A binder for this site must cover oily side chains and exposed backbone without stranding the charged groups that lie among them. The target is a DUF6362 family protein from Rhodobacterales, possibly a single domain of it, and the binder is a 70-residue minibinder. All structures and effects described here come from computation, and none from experiment.

Target sequence: MANDWTRAMVADRLDLAADVMRSLPPVRPQGFVSTWPEYTYSFADHVEQEPRMKKPLPSPRMITQADEAMLWLRWMDKDISQILWARANRKAWKGICWAHGVSRATANRRHEYGLAVIVWKLNGRTVPRKRSMEFVIGKTV

Starting binder: SRAEFLYFMRVLRRFTSKGGEDAERERDRIEDKYSKLLAGAKSEEEFRRVADEGIAEAKALVLRITFENQ

Predicted structure:
Amino acid sequence: MANDWTRAMVADRLDLAADVMRSLPPVRPQGFVSTWPEYTYSFADHVEQEPRMKKPLPSPRMITQADEAMLWLRWMDKDISQILWARANRKAWKGICWAHGVSRATANRRHEYGLAVIVWKLNGRTVPRKRSMEFVIGKTV
Amino acid sequence: SRAEFLYFMRVLRRFTSKGGEDAERERDRIEDKYSKLLAGAKSEEEFRRVADEGIAEAKALVLRITFENQ
């Protein structure tokens, strides 16, 4: 049912959107590509760039879901949506705290709040302006 | 290849549609620039490098649209 969204489901859709965005360069260097002199490669760069797997192109359904999830990020303050996106891209909490100038507790609360805002809206509810982040989070699963 | 580049640019075009006239103009500029550069590419390596640069620039536009006007 459309009113059954949970914070975990939202996080999964943001993870999917990040995966789609990463898969959009369609051509990756293969081990057998032409080796015209590489101007910028170092030995470490070459080792790190070994192909890990071939990724299929995202399906039309995945593209639609990613587009919708990217739209959700516009529903909140930039500081909050950037934390959601960083976590969807698997950025470590330490880096997020550094980039946003906040404690781990504050970053975690903002992350949960961002997910909750999306859950409220997808479940057809209006996010109250005069309630705490904890109230908004607490009214979602 | 060129077909894959065009496919990814079409997908990214969909993501930029919500950014208004300025975003659509910048998308069109990126598409035009890289279409011309790819037409002039003289090796498979150059083609891939240029295509990757075009995709990266288009992705940066999508992310800017997502976060800039909140």

The binder meets the target mainly through its first and third helices. Each variant is built on the running best, initially the starting design, and compared with it.

## Variant 1: position 45

E45Y replaces a glutamate in the binder's third helix that has no lasting contact with the target. The computed ranking is essentially unchanged, and the starting design stays. Tyrosine finds no steady partner either, so its ring probably has nothing to cover.

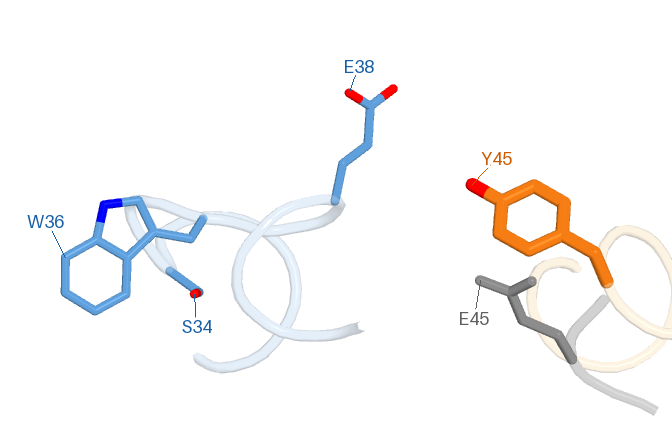
E45Y near target Ser34, Trp36 and Glu38, with the old side chain in gray, the new one in orange and target residues in blue. The close-ups each come from a single predicted structure, whose polar contacts are dashed; the discussion ignores those that don't recur across predictions.

## Variant 2: position 4

E4L replaces a first-helix glutamate that only grazes the target's Val27. The result is a predicted gain and becomes the running best. Leucine rests against target Leu57, a nonpolar neighbor that plausibly suits it better than a carboxylate. The binder also shifts: its Tyr7, Val11 and Phe15 gain contacts, while its Phe8 and Leu12 lose some.

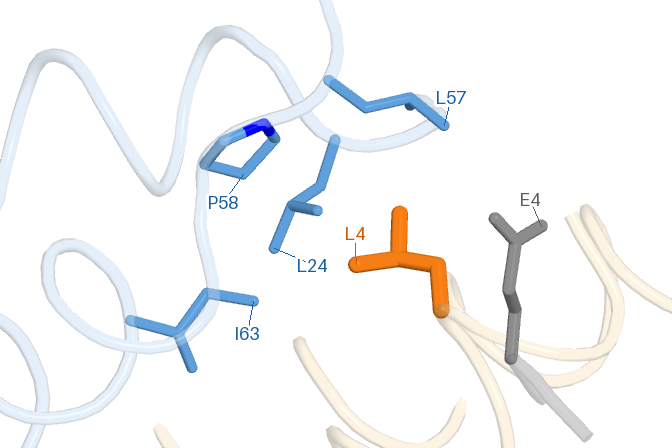
E4L with target Leu24, Leu57, Pro58 and Ile63, the old binder superimposed on the new pose.

## Variant 3: position 66

In the third helix, Thr66 lies against the target's Met70 and Leu73. T66W is computed to be strongly unfavorable and is dropped. No reliable binding arrangement emerges, suggesting that the indole is too large for the space threonine occupies.

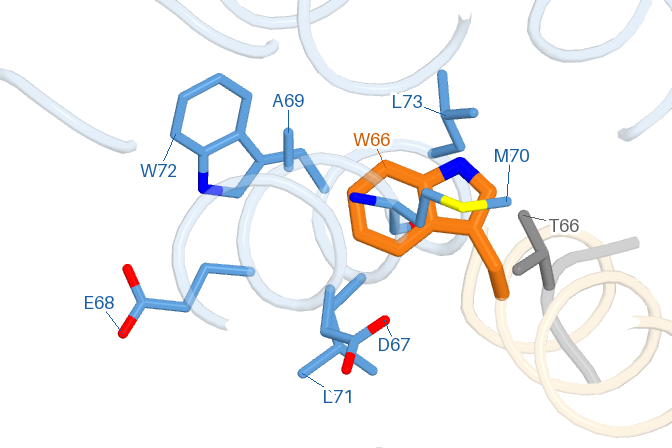
T66W superimposed on the earlier pose, beside target residues Asp67 through Leu73.

## Variant 4: position 63

L63H alters a third-helix leucine that touches target Met21 and Trp85. The variant ranks far worse, so leucine stays. The complex can no longer be modelled with confidence, perhaps because a polar imidazole is a poor substitute between two hydrophobic partners.

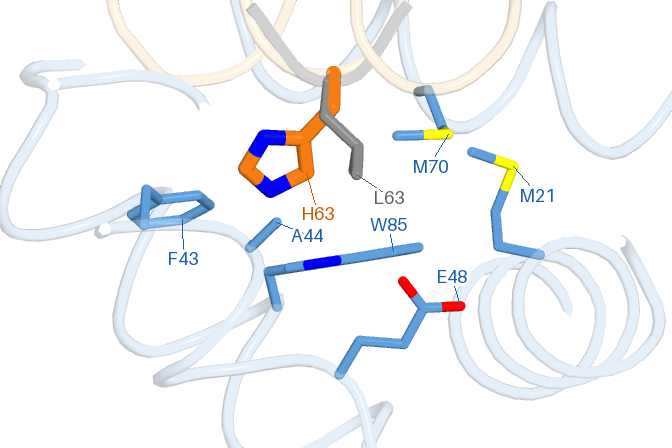
L63H superimposed on the earlier pose, with target residues including Met21, Met70 and Trp85.

## Variant 5: position 57

The binder's Glu57, in the third helix, has no steady partner on the target. E57L brings no appreciable predicted change and is not kept. Leucine likewise makes no lasting contact, and the loss of a contact between binder Ala60 and target Val27 appears to matter little.

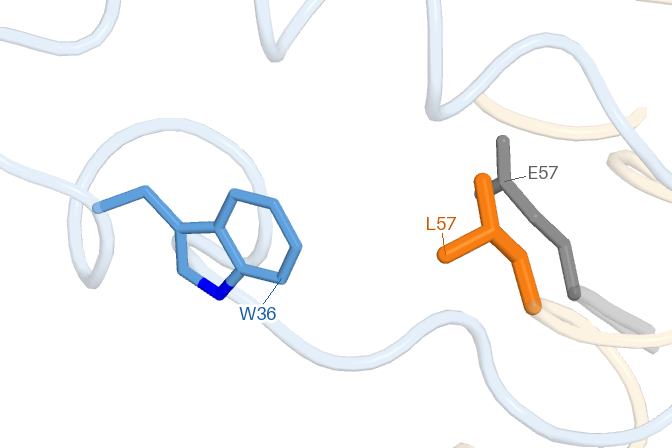
E57L with target Trp36.

## Variant 6: positions 8, 67 and 70

F8L, F67D and Q70W are made together. Binder Phe8 touches target Leu24 and Ile63; Phe67 lies against target Leu73, Ser81, Gln82 and Trp85; and Gln70, in the terminal loop, meets target Arg74. The set is a large predicted loss and is discarded. Its placement is uncertain. Putting a carboxylate where an aromatic ring was nestled is a plausible cause, but the replacements cannot be separated.

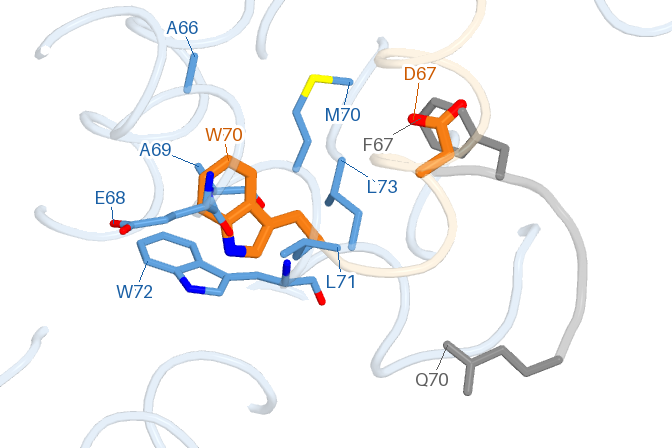
Q70W and F67D superimposed on the earlier pose, with target residues including Met70, Leu71 and Leu73.

## Variant 7: position 14

R14L removes a first-helix arginine that, in the running best, only brushes target Thr64. The variant is expected to be a much weaker binder and is set aside. No dependable pose is found, which so light a contact does not explain. In the starting design, however, this arginine hydrogen-bonds to Thr64 and forms a salt bridge with target Asp67, so its charge may matter.

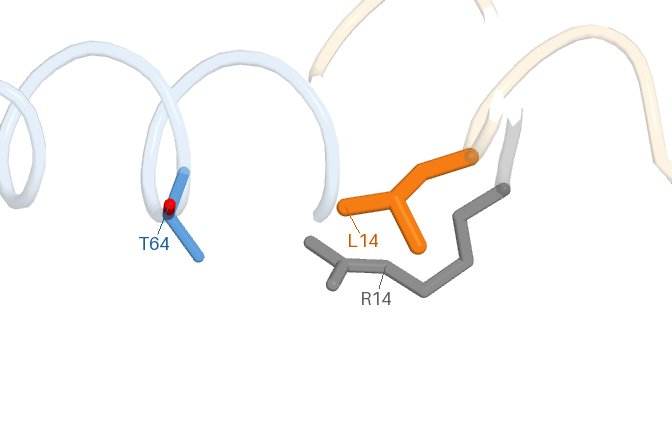
R14L superimposed on the earlier pose, with target Thr64.

## Variant 8: position 4

L4W enlarges the leucine that rests on target Leu57. It ranks worse, and Leu4 is retained. Tryptophan reaches target Pro25 as well as Leu57, but the binder moves and its Val62 loses touch with target Met70. The extra bulk may disturb the fit elsewhere.

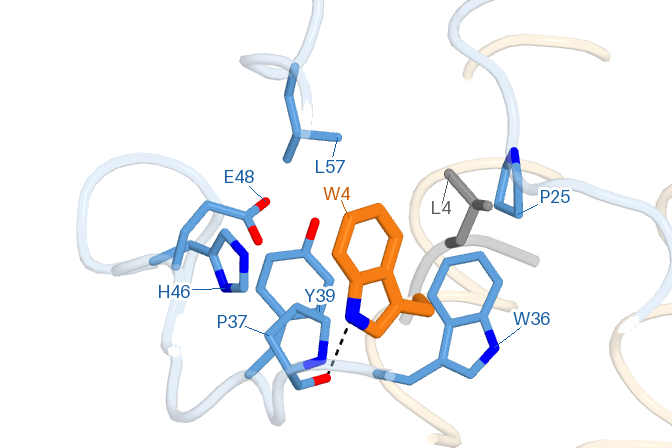
L4W with target residues including Pro25 and Leu57, the old binder superimposed on the new pose.

## Variant 9: position 62

Val62, in the third helix, contacts the target's Met70. V62F produces a large predicted loss and goes no further. The model gives no trustworthy arrangement, possibly because a phenyl ring crowds a space suited to valine.

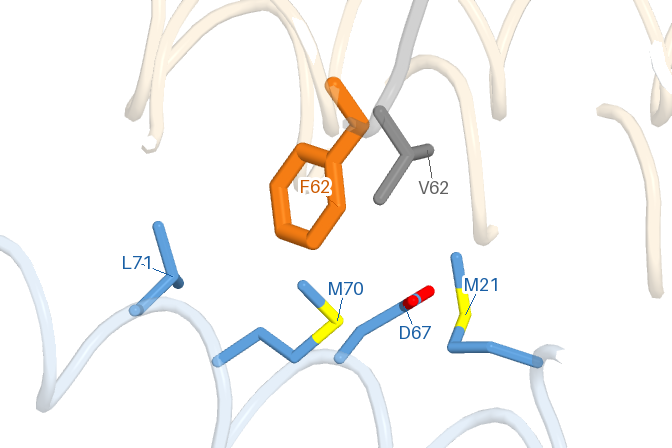
V62F with target Met21, Asp67, Met70 and Leu71.

## Variant 10: position 66

T66L puts leucine in place of the threonine beside target Met70 and Leu73. This is computed to be unfavorable, and threonine stays. Leucine keeps Met70 but exchanges Leu73 for Arg74. Binder Val62 loses its contact with Met70, and the backbone of binder Ile65 loses its hydrogen bond to Arg74. As with tryptophan, added size seems to be the problem.

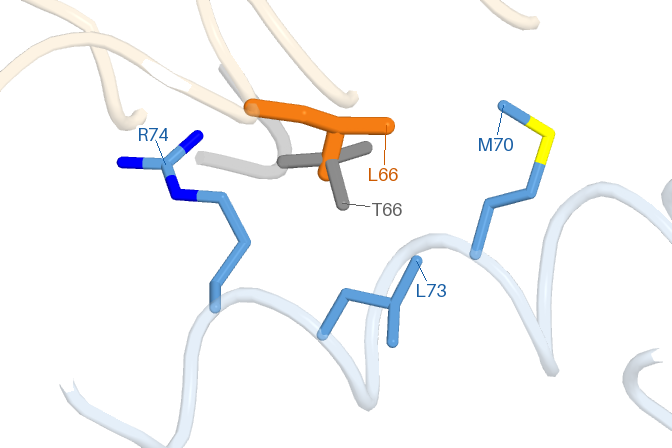
T66L with target Met70, Leu73 and Arg74.

## Variant 11: position 70

Q70L replaces the terminal glutamine, which leans on target Arg74. The variant ranks about level with the running best and is not adopted. Leucine has no steady contact, while the backbone of binder Thr66 gains a hydrogen bond to target Lys78. The glutamine appears dispensable.

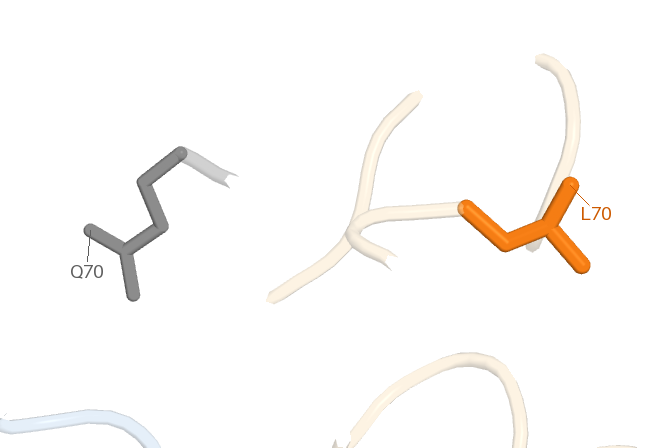
Q70L, the old binder superimposed on the new pose, with no target residue near enough to draw.

## Variant 12: positions 18, 19 and 65

K18R and G19L alter the loop after the first helix, and I65K alters the third helix. Lys18 grazes target Leu71 and Arg74, Gly19 has no steady contact, and Ile65 hydrogen-bonds to Arg74 through its backbone. The combination is computed to be favorable and becomes the running best.

Binder Arg18 forms a salt bridge with target Asp67 and lies against Leu71. Leu19 meets target Arg74, and Lys65 preserves the backbone bond. The pose shifts too, bringing binder Tyr7 and Phe8 onto target Leu57. Charge pairing and extra loop contact could both help, but no single replacement can be credited.

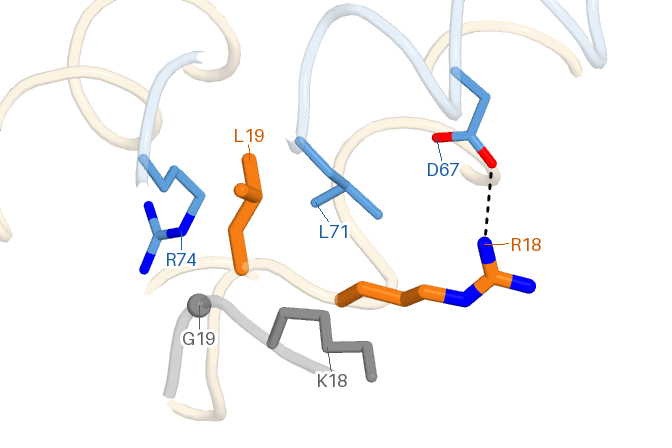
K18R and G19L with target Asp67, Leu71 and Arg74.

## Variant 13: positions 7, 59 and 63

This variant combines Y7F, K59L and L63A. Binder Tyr7 touches target Leu57 and hydrogen-bonds to the backbone of Pro58. Lys59 lies along target Met21 and Leu24 and bonds to the Met21 backbone, while Leu63 contacts Met21 and Trp85. The variant ranks far worse and is abandoned. Its pose is unresolved; lost hydrogen bonds or the gap left by alanine could each be responsible.

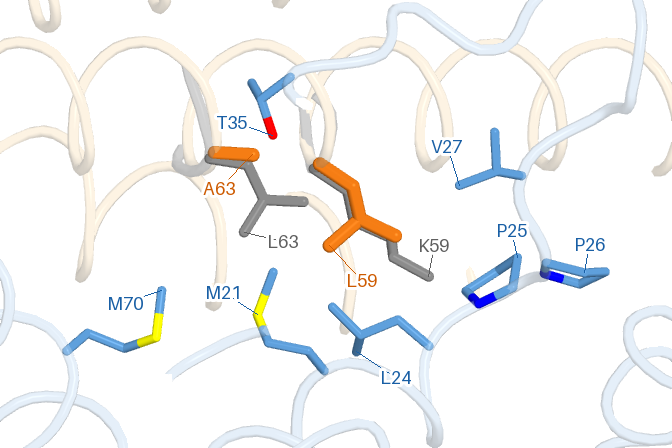
K59L and L63A superimposed on the earlier pose, with target residues including Met21, Leu24 and Met70.

## Variant 14: position 15

F15Y adds a hydroxyl to a first-helix ring that contacts target Met21, Ala66 and Asp67. A predicted loss follows, so phenylalanine is kept. Tyrosine retains Asp67 and meets Leu71 but leaves Met21 and Ala66, and the shifted binder's Tyr7 and Phe8 lose target Leu57. This largely nonpolar recess probably accommodates a polar tip poorly.

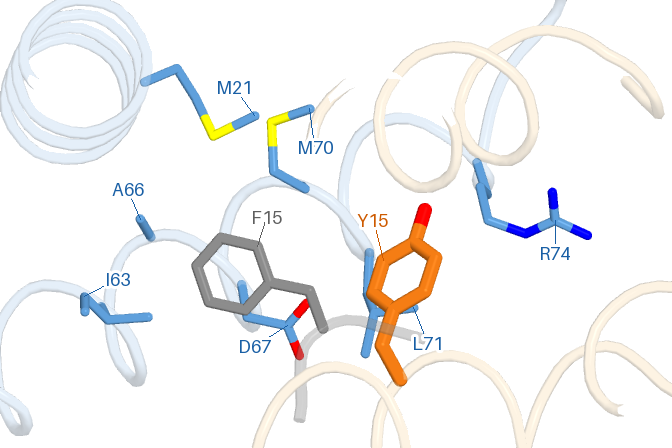
F15Y with target residues including Met21, Ala66, Asp67 and Leu71.

## Variant 15: positions 18, 66 and 69

R18Q, T66D and N69Q come together. Binder Arg18 pairs with target Asp67 and touches Leu71, Thr66 rests on target Leu73, and Asn69, in the terminal loop, skims target Arg74. The variant is expected to be a far weaker binder and is not carried forward. No convincing pose remains. Removing a salt bridge and setting a charge beside leucine are both possible costs, though neither is isolated.

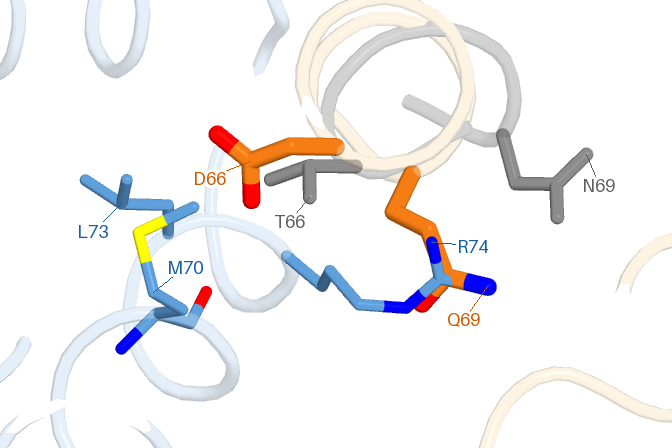
T66D and N69Q superimposed on the earlier pose, with target Met70, Leu73 and Arg74.

## Variant 16: position 7

Y7F, now alone, removes the hydroxyl from the ring that touches target Leu57 and hydrogen-bonds to the Pro58 backbone. It ranks better and becomes the running best. Phenylalanine keeps Leu57 and adds target Ile63, so nonpolar contact seems worth more here than the hydrogen bond. This also points to K59L, L63A or both as the likely trouble in variant 13.

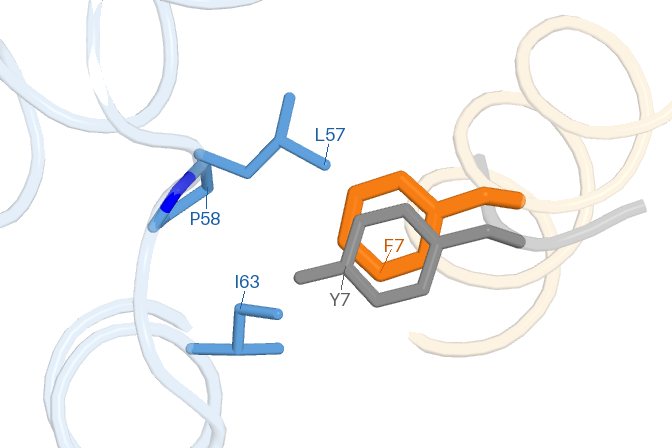
Y7F with target Leu57, Pro58 and Ile63.

## Variant 17: positions 15, 55 and 60

F15K accompanies I55T and A60V in the third helix. Binder Phe15 contacts target Met21, Ile63 and Asp67, Ile55 touches target Pro25, and Ala60 touches target Tyr41. Together they are computed to be strongly unfavorable, and none is kept. The binder cannot be placed reliably. A charge at position 15 is a reasonable suspect, given the tyrosine result, but the other replacements may contribute.

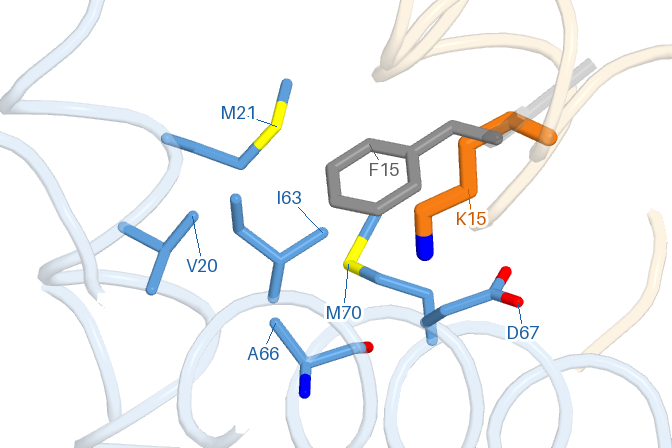
F15K superimposed on the earlier pose, with target residues including Val20, Met21, Ile63 and Asp67.

## Variant 18: positions 59, 63 and 66

K59M, L63M and T66Y run along the third helix. Lys59 lies against target Met21 and Leu24 and hydrogen-bonds to their backbones, Leu63 touches target Met21, Tyr41 and Trp85, and Thr66 meets target Leu73. The outcome is a large predicted loss, leaving the running best in place. No well-defined complex results. Methionine cannot make lysine's side-chain hydrogen bonds, and tyrosine again enlarges position 66, but the blame cannot be apportioned.

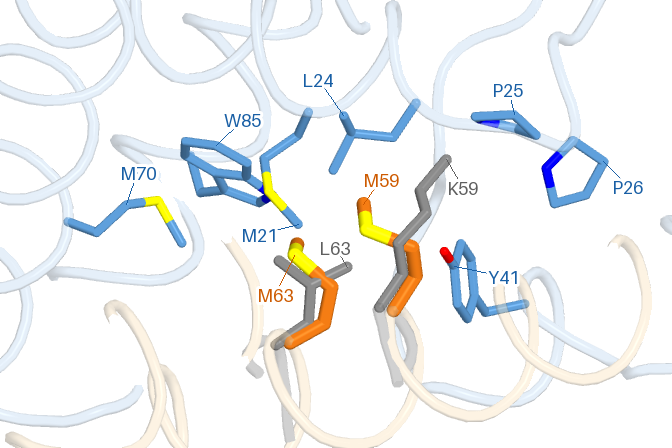
K59M and L63M superimposed on the earlier pose, with target residues including Met21, Leu24 and Trp85.

## Variant 19: position 8

F8S removes a first-helix ring that contacts target Leu24, Pro25 and Leu57. The variant is expected to be a stronger binder and becomes the running best. Serine touches only Leu24, but binder Leu4 now reaches target Pro25, and Phe7 reaches target Leu24 and Pro58. The smaller residue may let these neighbors settle closer. The gain comes even though binder Arg18 loses its salt bridge to target Asp67.

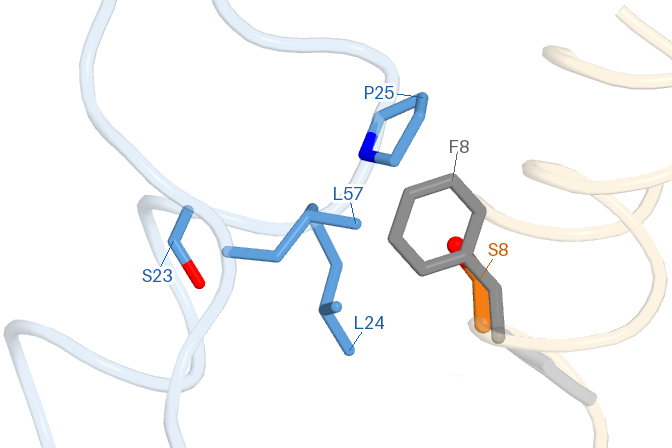
F8S with target Ser23, Leu24, Pro25 and Leu57.

## What the target wants

The best design overall is variant 19, carrying E4L, Y7F, F8S, K18R, G19L and I65K. It ranks far better than the start, and its interface is predicted with confidence.

Final binder: SRALFLFSMRVLRRFTSRLGEDAERERDRIEDKYSKLLAGAKSEEEFRRVADEGIAEAKALVLRKTFENQ

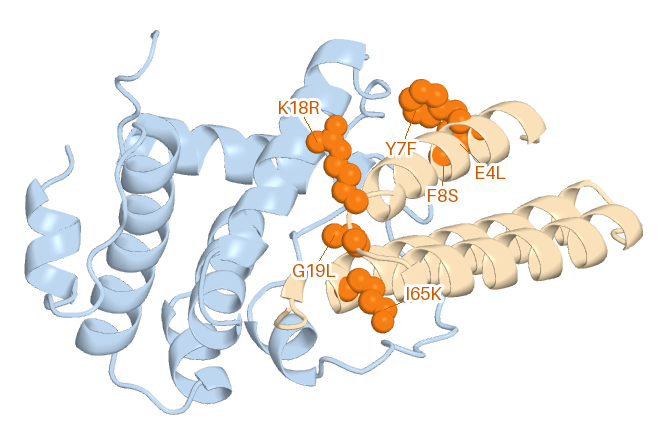
The whole final complex, with the target in pale blue, the binder in pale orange and side chains that differ from the start as orange spheres.

On the binder's first helix, the predictions favor nonpolar side chains of the right size: leucine at 4 and phenylalanine at 7 against the target's Leu57 and nearby prolines, with a small serine at 8 beside them. Binder Val11, Leu12 and Phe15 extend this surface across target Met21, Leu24 and Ile63. Arginine is favored at 14, where it finally pairs with target Asp67 and bonds to Thr64. Binder Arg18, Leu19 and Lys65, which contact target Leu71 or Arg74, are supported only as a group.

On the third helix, the predictions favor compact residues at 62 and 66, and leucine at 63 between target Met21 and Trp85. Binder Lys59, bonded to the target backbone, and Phe67, against target Trp85, also seem worth preserving, although they are altered only in combinations.

The things to avoid are extra bulk at binder positions 4, 62 and 66, polar groups on the rings at 7 and 15, histidine at 63 and leucine at 14. Hydrophobic replacements at 45, 57 and 70 find no steady partner and bring no predicted benefit.